Biochemist: How does an antibody grip a surface that mixes acidic side chains with exposed aromatic rings? Our target is a nuclear transport factor 2 family protein from Corallococcus.

Target sequence: MNDIRLTVEAFLQWWSSPKDFPAFSTRFAPGFSYRQEPDGMSDEDAVWFHEEKVPWTGLKVVEQEIAGNTASLVLEGDDPVTLLRMRASLKLMIQGAQVVSVSERIKILD

Starting Fv: VH: EVQLQQSGAELVKPGASVKLSCTASGFDYILDRMHWVKQRPEQGLEWIGRISMNKGTAKYDPKFQGKATITADTSSNAAYLQLSSLTSEDTAVYFCARQRGILDYWGQGTLVTVSS VL: DIVLTQSPASLAVSLGQRATISCRASESVSVLGIDYLHWYQQKPGQPPKLLIYRAKILQSGIPTRFSGSGSRTDFTLTINPVEADDVATYYCQQNLKNLYAFGGGTKLEIK

This is the structural model for those sequences.
């Protein structure tokens, strides 16, 4: 019942600072999907890519909506490597304590 | 730490099939993939294909379509490479390698010799 | 398909000197400032070993005399200073697309 809110919170901690939350990788469900745009990385590669990149700084959750087993998130922050302001639009499907799918779209802000 | 143990050398006749194994420890069935790479004597590395344990699906370089079949068995913690209709061109060392984004751990290789 | 072209095919370098190995991709292997180009070392009779990933990041346990540079289509592996233990063939490899391509290899010898 409460797993979706706790799982979304854990996902956000991992997404924001993956090296501080390495155990979150065990929360991806068997057969999970992860699509990452524009990078084109998917599934296992998208998880690896996210864990290897330098985390954004000043990260803020601009929008969050949970409906049923779905969470929609909009995050904004600064990429310290490119010095660009960034937005991530995320859609999660969660079952129990596991992430079943992630749709991630990254956009440079004007 | 990941460790990959490959099966022993094979001496086979042309036209036969062979099945090579790669047993893993420290392997993550959700996040890791297993790759197979061919190296003919004194030649470079040729990517054969990989299997996603997460999806249960394999993908191949077009050169190896119909030649190679990659499978896995999560209960035995193993991946397999089957080579069919062997010819002298299949004489090579075959490596398995773990992918976590990149190919960071490799097995020691299995020599397949196709001899008439 | 992305073709990786390595040069030179072989080189001989004196102990203590610098070796420079080039890898050129037929199209960019970079997305959002991240290069999907990696370097492997293969000593005679051994499997390949990862040296450098994402063009520039040294794999754990690899000596700092190995370094990588470049971006997009042009990449360089530098060994400085060269030691006897470095006799090997070096391969670049890309994984931006679902097909894993290796360069043709560069054989390093001590002269």
């Amino acid at each position: 019942m409460n797993d979706i809110r706790l799982t979304v919170e854990a996902f956000l901690q991992w997404w924001s600072s993956p090296k501080d939350f390495p155990a979150f990788s065990t929360r991806f469900a068997p057969g999970f999907s992860y699509r990452q745009e524009p990078d084109g990385m998917s599934d296992e590669d998208a998880v690896w890519f996210h864990e290897e990149k330098v985390p954004w700084t000043g990260l803020k959750v601009v929008e969050q909506e949970i409906a049923g087993n779905t969470a929609s998130l909009v995050l904004e922050g600064d990429d310290p490597v490119t010095l660009l302001r960034m937005r991530a639009s995320l859609k999660l499907m969660i079952q129990g304590a596991q992430v079943v799918s992630v749709s991630e779209r990254i956009k440079i802000l004007d | 730490e990941v460790q990959l143990q490959q099966s022993g050398a094979e001496l086979v006749k042309p036209g036969a099939s062979v099945k090579l194994s790669c047993t893993a420890s420290g392997f993550d069935y959700i996040l890791d993939r297993m790759h197979w790479v061919k190296q003919r004597p004194e030649q470079g590395l040729e990517w054969i294909g990989r299997i996603s344990m997460n999806k249960g699906t394999a993908k191949y370089d077009p050169k190896f379509q119909g030649k190679a079949t990659i499978t896995a068995d999560t209960s035995s913690n193993a991946a397999y490479l089957q080579l069919s209709s062997l010819t002298s061109e299949d004489t090579a060392v075959y490596f398995c390698a773990r992918q976590r984004g990149i190919l960071d751990y490799w097995g020691q290789g299995t020599l397949v010799t196709v001899s008439s | 398909d992305i073709v990786l072209t390595q040069s030179p095919a072989s080189l001989a370098v004196s102990l203590g000197q610098r070796a420079t190995i080039s890898c050129r991709a037929s199209e960019s292997v970079s997305v959002l400032g991240i290069d999907y180009l990696h370097w492997y070392q293969q000593k005679p009779g051994q499997p390949p070993k990862l040296l450098i990933y994402r063009a520039k990041i040294l794999q754990s346990g690899i000596p700092t005399r190995f370094s990588g540079s470049g971006s997009r289509t042009d990449f360089t592996l530098t060994i400085n200073p060269v030691e006897a233990d470095d006799v090997a063939t070096y391969y670049c490899q890309q994984n931006l697309k679902n097909l894993y391509a290796f360069g043709g290899g560069t054989k390093l010898e001590i002269k």

Structural biologist: Every structure and outcome here is a computed prediction, untested by experiment. Numbering is sequential along each chain. Binder residues are marked heavy or light; all others are the target's.

Biochemist: The first design changes heavy isoleucine 30 to valine, arginine 100 to tyrosine, glycine 101 to arginine and isoleucine 102 to valine. Heavy Ile30 rests on target Pro30 and Phe32; the other three touch Trp48. Helpful or harmful?

Structural biologist: Predicted helpful, so this becomes the current lead. Heavy Tyr100 and Arg101 pack against Trp48, and the arginine also meets Glu52 and forms a salt bridge with Glu51. Both valines lose contact, so the tyrosine and arginine are the likelier contributors.

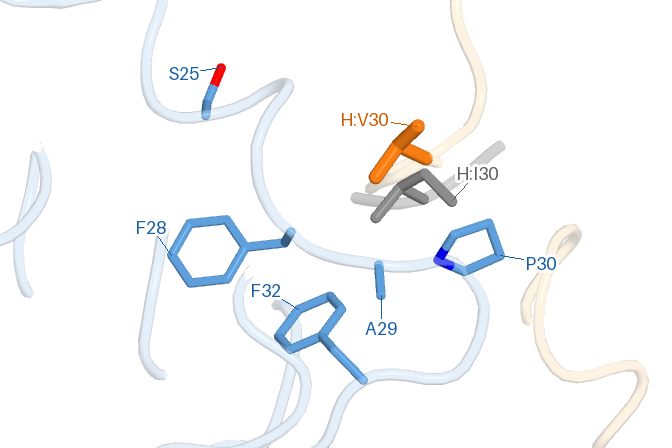
Heavy isoleucine 30 to valine near target Pro30 and Phe32, with the old side chain gray, the new orange and target residues blue. These views use one predicted model apiece and draw its polar contacts as dashes; some don't hold up in repeat predictions, and the text doesn't count them.

Biochemist: Take heavy leucine 31 to valine with light valine 31 to isoleucine, leucine 32 to isoleucine and arginine 54 to lysine. Heavy Leu31 sits among Ser25, Phe32, Glu44 and Val47, light Val31 and Leu32 touch Phe49, and light Arg54 pairs with Glu52. Gain or loss?

Structural biologist: A large predicted loss. No reliable binding geometry emerges, so contacts cannot identify the cause.

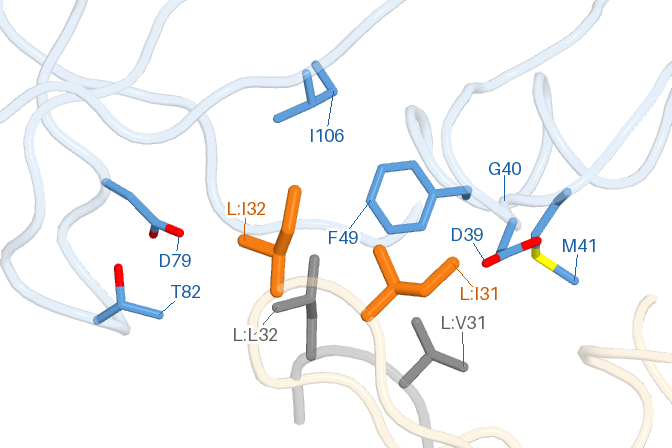
Light valine 31 and leucine 32, each to isoleucine, with target Asp39, Met41 and Phe49.

Biochemist: Is predicted binding better with heavy leucine 31 to valine, heavy arginine 101 to asparagine and light leucine 96 to tryptophan? The originals touch Phe32, Glu51 and, faintly, Met41, respectively.

Structural biologist: No, it is predicted to be far worse, with no dependable placement. Asparagine cannot keep the salt bridge, which may contribute.

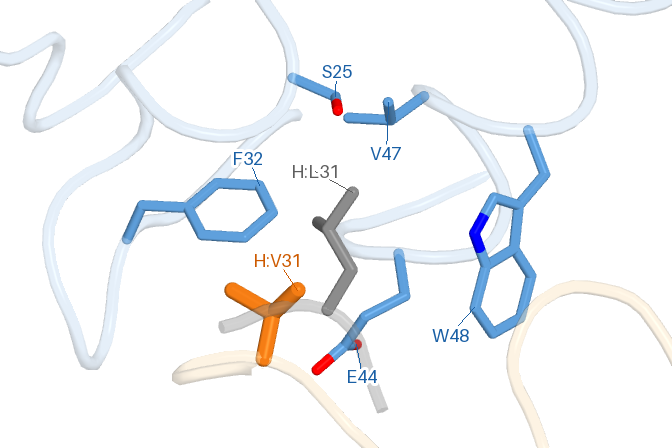
Heavy leucine 31 to valine, overlaid on the earlier pose, with target Phe32 and Val47.

Biochemist: Do heavy tyrosine 29 to lysine and glycine 56 to leucine help or harm? Neither original steadily touches the target.

Structural biologist: They help in the model, and both carry forward. Heavy Tyr100 gains a hydrogen bond to Glu51, but neither new residue makes steady contact, so the reason is unclear.

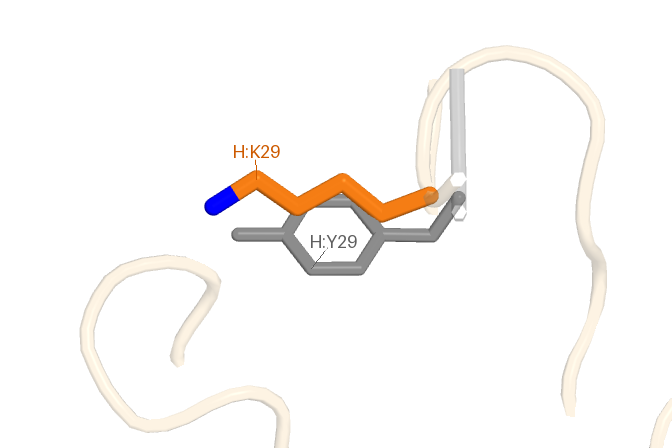
Heavy tyrosine 29 to lysine, with no target residue close enough to draw.

Biochemist: Would heavy aspartate 28 to asparagine, heavy alanine 58 to threonine and light tyrosine 36 to lysine be a gain or a loss? The aspartate grazes Ser25, the alanine has no steady partner, and the tyrosine lies against Met41.

Structural biologist: A predicted gain, and the current lead takes all three. Heavy Asn28 hydrogen-bonds to Ser25's side chain and backbone, while heavy Thr58 stays out of contact. Light Lys36 takes over the Glu52 salt bridge from light Arg54. An amide can donate hydrogen bonds where a carboxylate cannot, which plausibly helps.

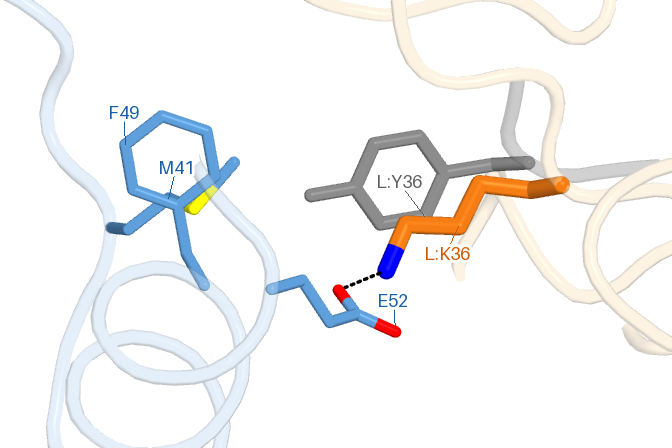
Light tyrosine 36 to lysine, with target Met41, Phe49 and Glu52.

Biochemist: Does modelled binding improve with heavy lysine 55 to threonine, tyrosine 100 to phenylalanine and arginine 101 to methionine? The lysine pairs with Asp43; the others engage Trp48 and Glu51.

Structural biologist: No, computed binding is far worse, and the antibody shifts. Heavy Phe100 and Met101 still cover Trp48 but lose the bonds to Glu51, and heavy Thr55 loses contact. Nonpolar packing alone seems insufficient beside these acids.

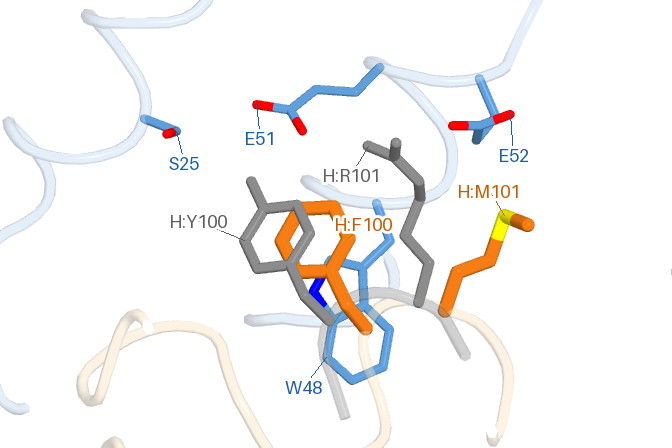
Heavy arginine 101 to methionine and tyrosine 100 to phenylalanine, with target Trp48, Glu51 and Glu52.

Biochemist: Consider heavy valine 30 to asparagine, serine 52 to phenylalanine and asparagine 54 to serine, plus light leucine 32 to isoleucine. In order, the originals touch Pro30, Glu44, the Gly31–Phe32 backbone and Phe49. Harmful or helpful?

Structural biologist: Very harmful in the prediction, leaving no trustworthy pose. Phenylalanine cannot replace serine's hydrogen bond to Glu44 and may crowd it, though any of the four could matter.

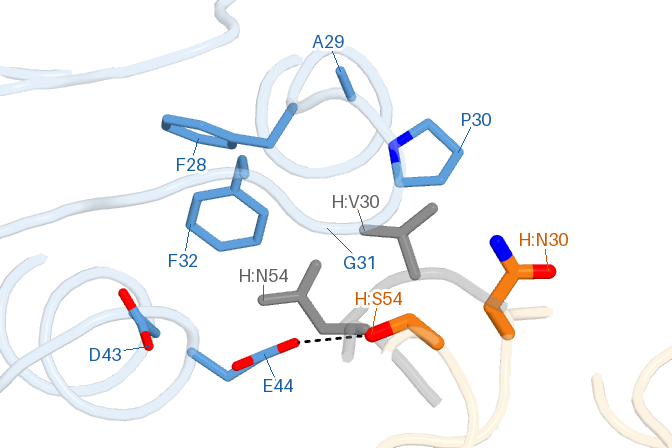
Heavy asparagine 54 to serine and valine 30 to asparagine, with target Pro30, Gly31 and Phe32.

Biochemist: What about heavy valine 30 to leucine, leucine 31 to valine, serine 52 to proline and tyrosine 100 to isoleucine? The first two lie against Phe32; the others hydrogen-bond to Glu44 and Glu51. Gain or loss?

Structural biologist: A large modelled loss, without a settled pose. Removing two hydroxyls that bond to glutamates is one possible cause.

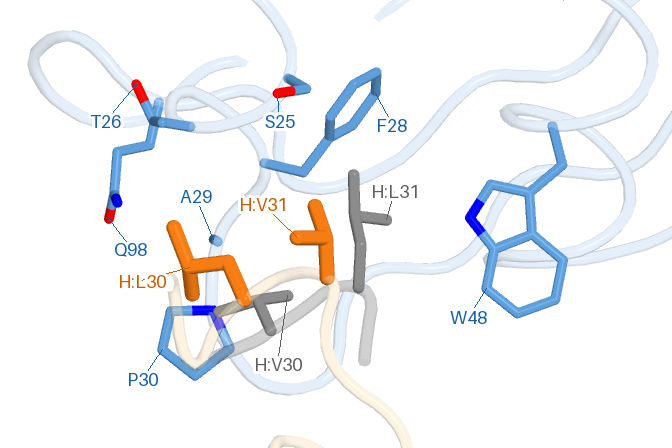
Heavy leucine 31 to valine and valine 30 to leucine, overlaid on the earlier pose, with target Ser25, Phe28 and Pro30.

Biochemist: Is the antibody predicted to bind better with heavy tyrosine 100 to aspartate and light arginine 54 to lysine? The tyrosine contacts Trp48 and Glu51; the arginine bonds to Glu52's backbone.

Structural biologist: No, it is expected to bind worse. Heavy Asp100 only grazes Trp48, and light Lys54 only brushes Glu52. Trading a ring for negative charge near Glu51 probably hurts, as may lysine's shorter reach.

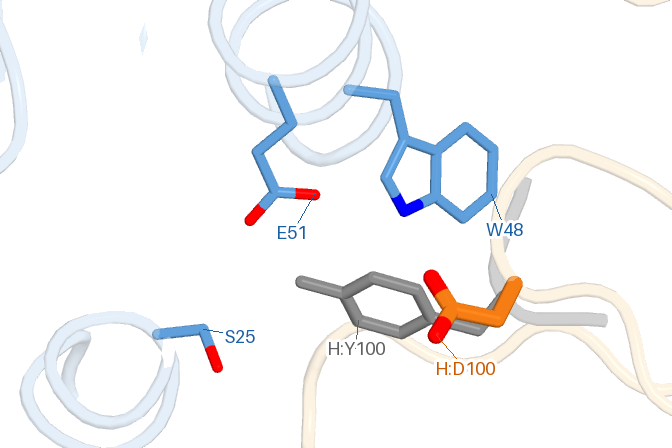
Heavy tyrosine 100 to aspartate, with target Trp48 and Glu51.

Biochemist: Are heavy leucine 31 to isoleucine, heavy asparagine 54 to leucine and light leucine 32 to proline helpful or harmful? Both heavy residues meet Phe32, and the light one meets Phe49.

Structural biologist: Strongly harmful, by prediction. Heavy Ile31 keeps Phe32 and Val47, but light Pro32 loses contact. Heavy Leu54 rests on target Pro30, and its side chain cannot make asparagine's hydrogen bonds to the target backbone, a likely cost.

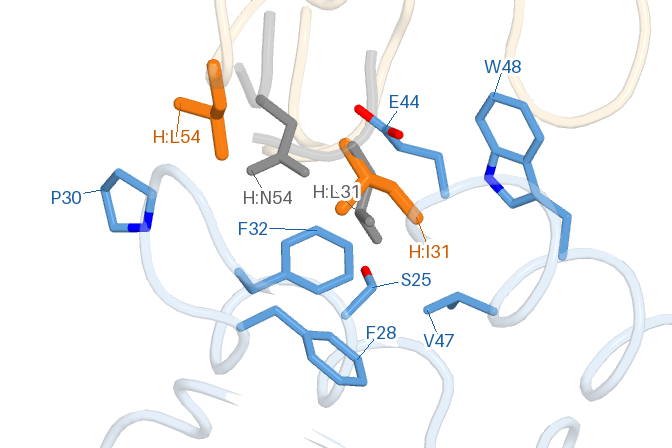
Heavy leucine 31 to isoleucine and asparagine 54 to leucine, with target Pro30, Phe32 and Val47.

Biochemist: Next are heavy leucine 31 to valine, serine 52 to asparagine and lysine 55 to phenylalanine, with light lysine 36 to histidine. The first two contact Glu44; the lysines pair with Asp43 and Glu52. Gain or loss?

Structural biologist: A large computed loss, too uncertain in geometry to read contacts. Giving up two positive charges against an acidic surface may contribute.

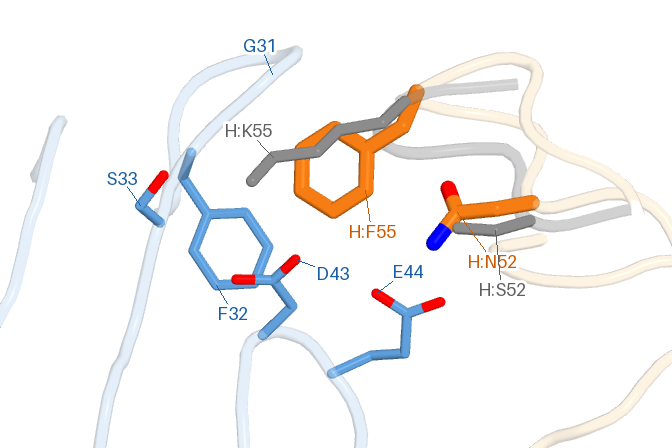
Heavy lysine 55 to phenylalanine and serine 52 to asparagine, overlaid on the earlier pose, with target Ser33, Asp43 and Glu44.

Biochemist: Is computed binding better with heavy valine 30 to isoleucine, asparagine 54 to aspartate and tyrosine 100 to methionine? The first two touch the loop around Phe32, and the tyrosine touches Trp48 and Glu51.

Structural biologist: No, far worse in the model. Heavy Ile30 still packs on that loop, and heavy Met100 keeps Trp48 but loses Glu51. Heavy Asp54 bonds only to Gly31's backbone, suggesting that asparagine's donor group matters.

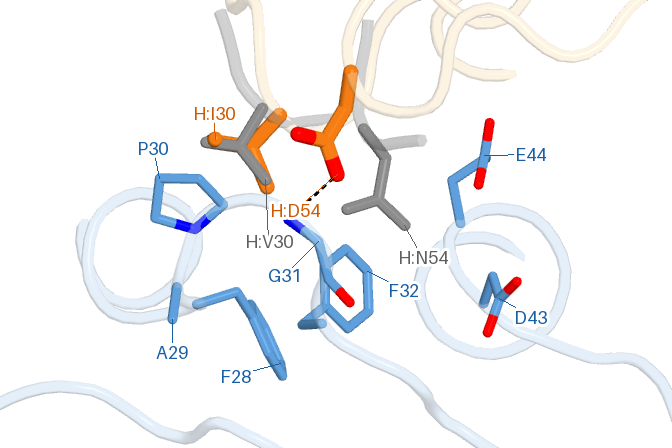
Heavy asparagine 54 to aspartate and valine 30 to isoleucine, with target Pro30, Gly31 and Phe32.

Biochemist: Take heavy leucine 103 to isoleucine with light valine 31 to isoleucine, lysine 56 to serine and leucine 99 to proline. Only the valine has a steady partner, Met41. Helpful or harmful?

Structural biologist: Predicted helpful, and all four join the current lead. Light Ile31 skims Met41 and Phe49; the other three still lack steady contact. Light Leu32 gains Asp39 and light Ile34 gains Lys53, so that loop may sit better, but contacts explain little here.

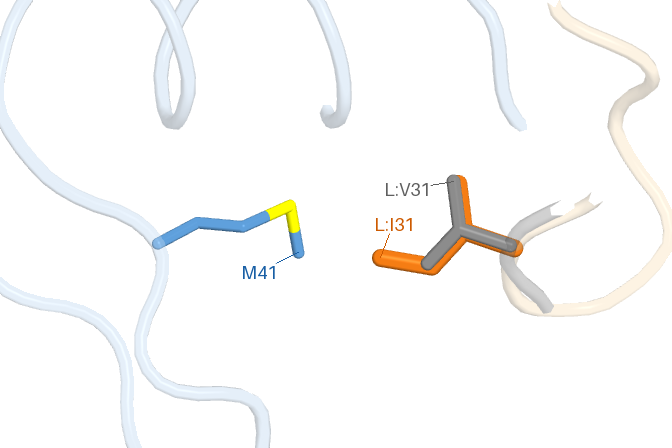
Light valine 31 to isoleucine, with target Met41.

Biochemist: Would heavy valine 30 to tyrosine, leucine 31 to valine, serine 52 to methionine and asparagine 54 to tyrosine be a gain or a loss? Together the originals hold the Phe32 loop and Glu44.

Structural biologist: A large predicted loss, with no credible pose. Three bulkier side chains may overfill this region while sacrificing hydrogen bonds.

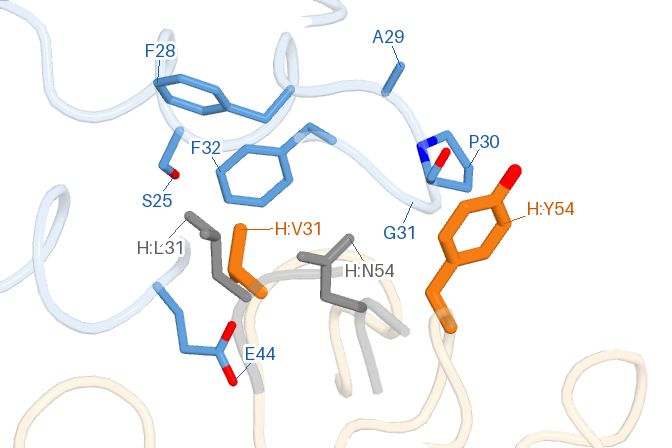
Heavy leucine 31 to valine and asparagine 54 to tyrosine, overlaid on the earlier pose, with target Gly31, Phe32 and Glu44.

Biochemist: Does expected binding improve with heavy asparagine 28 to leucine, leucine 31 to phenylalanine and glutamine 99 to leucine, plus light arginine 54 to methionine? The originals touch Ser25, Phe32, Trp48 and Glu52, respectively.

Structural biologist: No, it is predicted to be far worse. Heavy Phe31 packs more widely, heavy Leu99 keeps Trp48 and light Met54 keeps Glu52. However, hydrogen bonds to Ser25, Glu51 and Glu52's backbone disappear, and extra packing apparently cannot compensate.

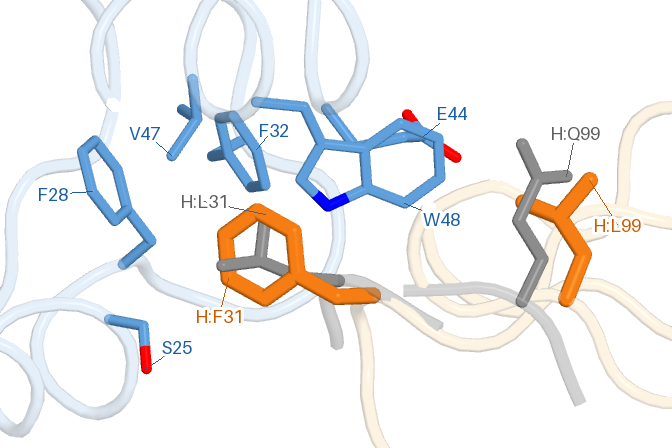
Heavy leucine 31 to phenylalanine and glutamine 99 to leucine, with target Phe32, Val47 and Trp48.

Biochemist: Which design is best overall?

Structural biologist: The current lead, combining the first, fourth, fifth and thirteenth sets of substitutions. Its predicted binding is far better than the starting design's, and its interface is modelled with confidence.

Final sequence: VH: EVQLQQSGAELVKPGASVKLSCTASGFNKVLDRMHWVKQRPEQGLEWIGRISMNKLTTKYDPKFQGKATITADTSSNAAYLQLSSLTSEDTAVYFCARQYRVIDYWGQGTLVTVSS VL: DIVLTQSPASLAVSLGQRATISCRASESVSILGIDKLHWYQQKPGQPPKLLIYRASILQSGIPTRFSGSGSRTDFTLTINPVEADDVATYYCQQNLKNPYAFGGGTKLEIK

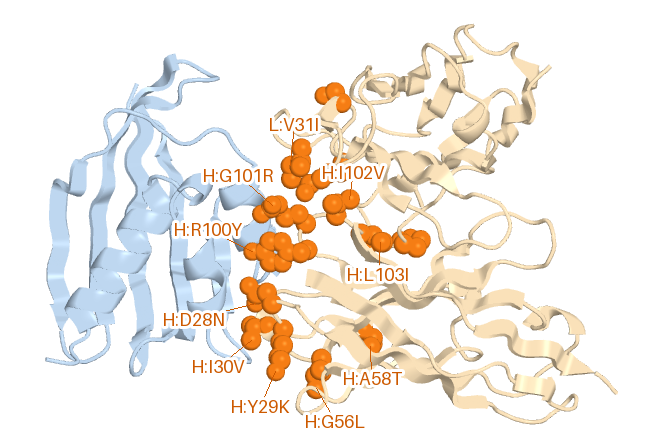
The whole final complex, with target pale blue, binder pale orange and side chains that differ from the start as orange spheres.

Biochemist: So what does this target want?

Structural biologist: The predictions favor positive charges facing its acids: heavy Arg33 at Glu44 and Asp45, heavy Lys55 at Asp43, heavy Arg101 at Glu51 and light Lys36 at Glu52. They favor aliphatic packing from heavy Val30 and Leu31 around Phe32, and from light Leu32 and Ile34 around Phe49. Heavy Tyr100 offers both a ring for Trp48 and a hydroxyl for Glu51. Compact hydrogen-bonding residues suit heavy 28, 52 and 54, while light Arg54 reaches Glu52's backbone.

They disfavor making those polar contacts nonpolar, adding bulk at heavy 52, or putting acids at heavy 54 or 100. Every design replacing heavy Leu31 also fares far worse. Since substitutions always come in groups, each single-position preference remains an inference.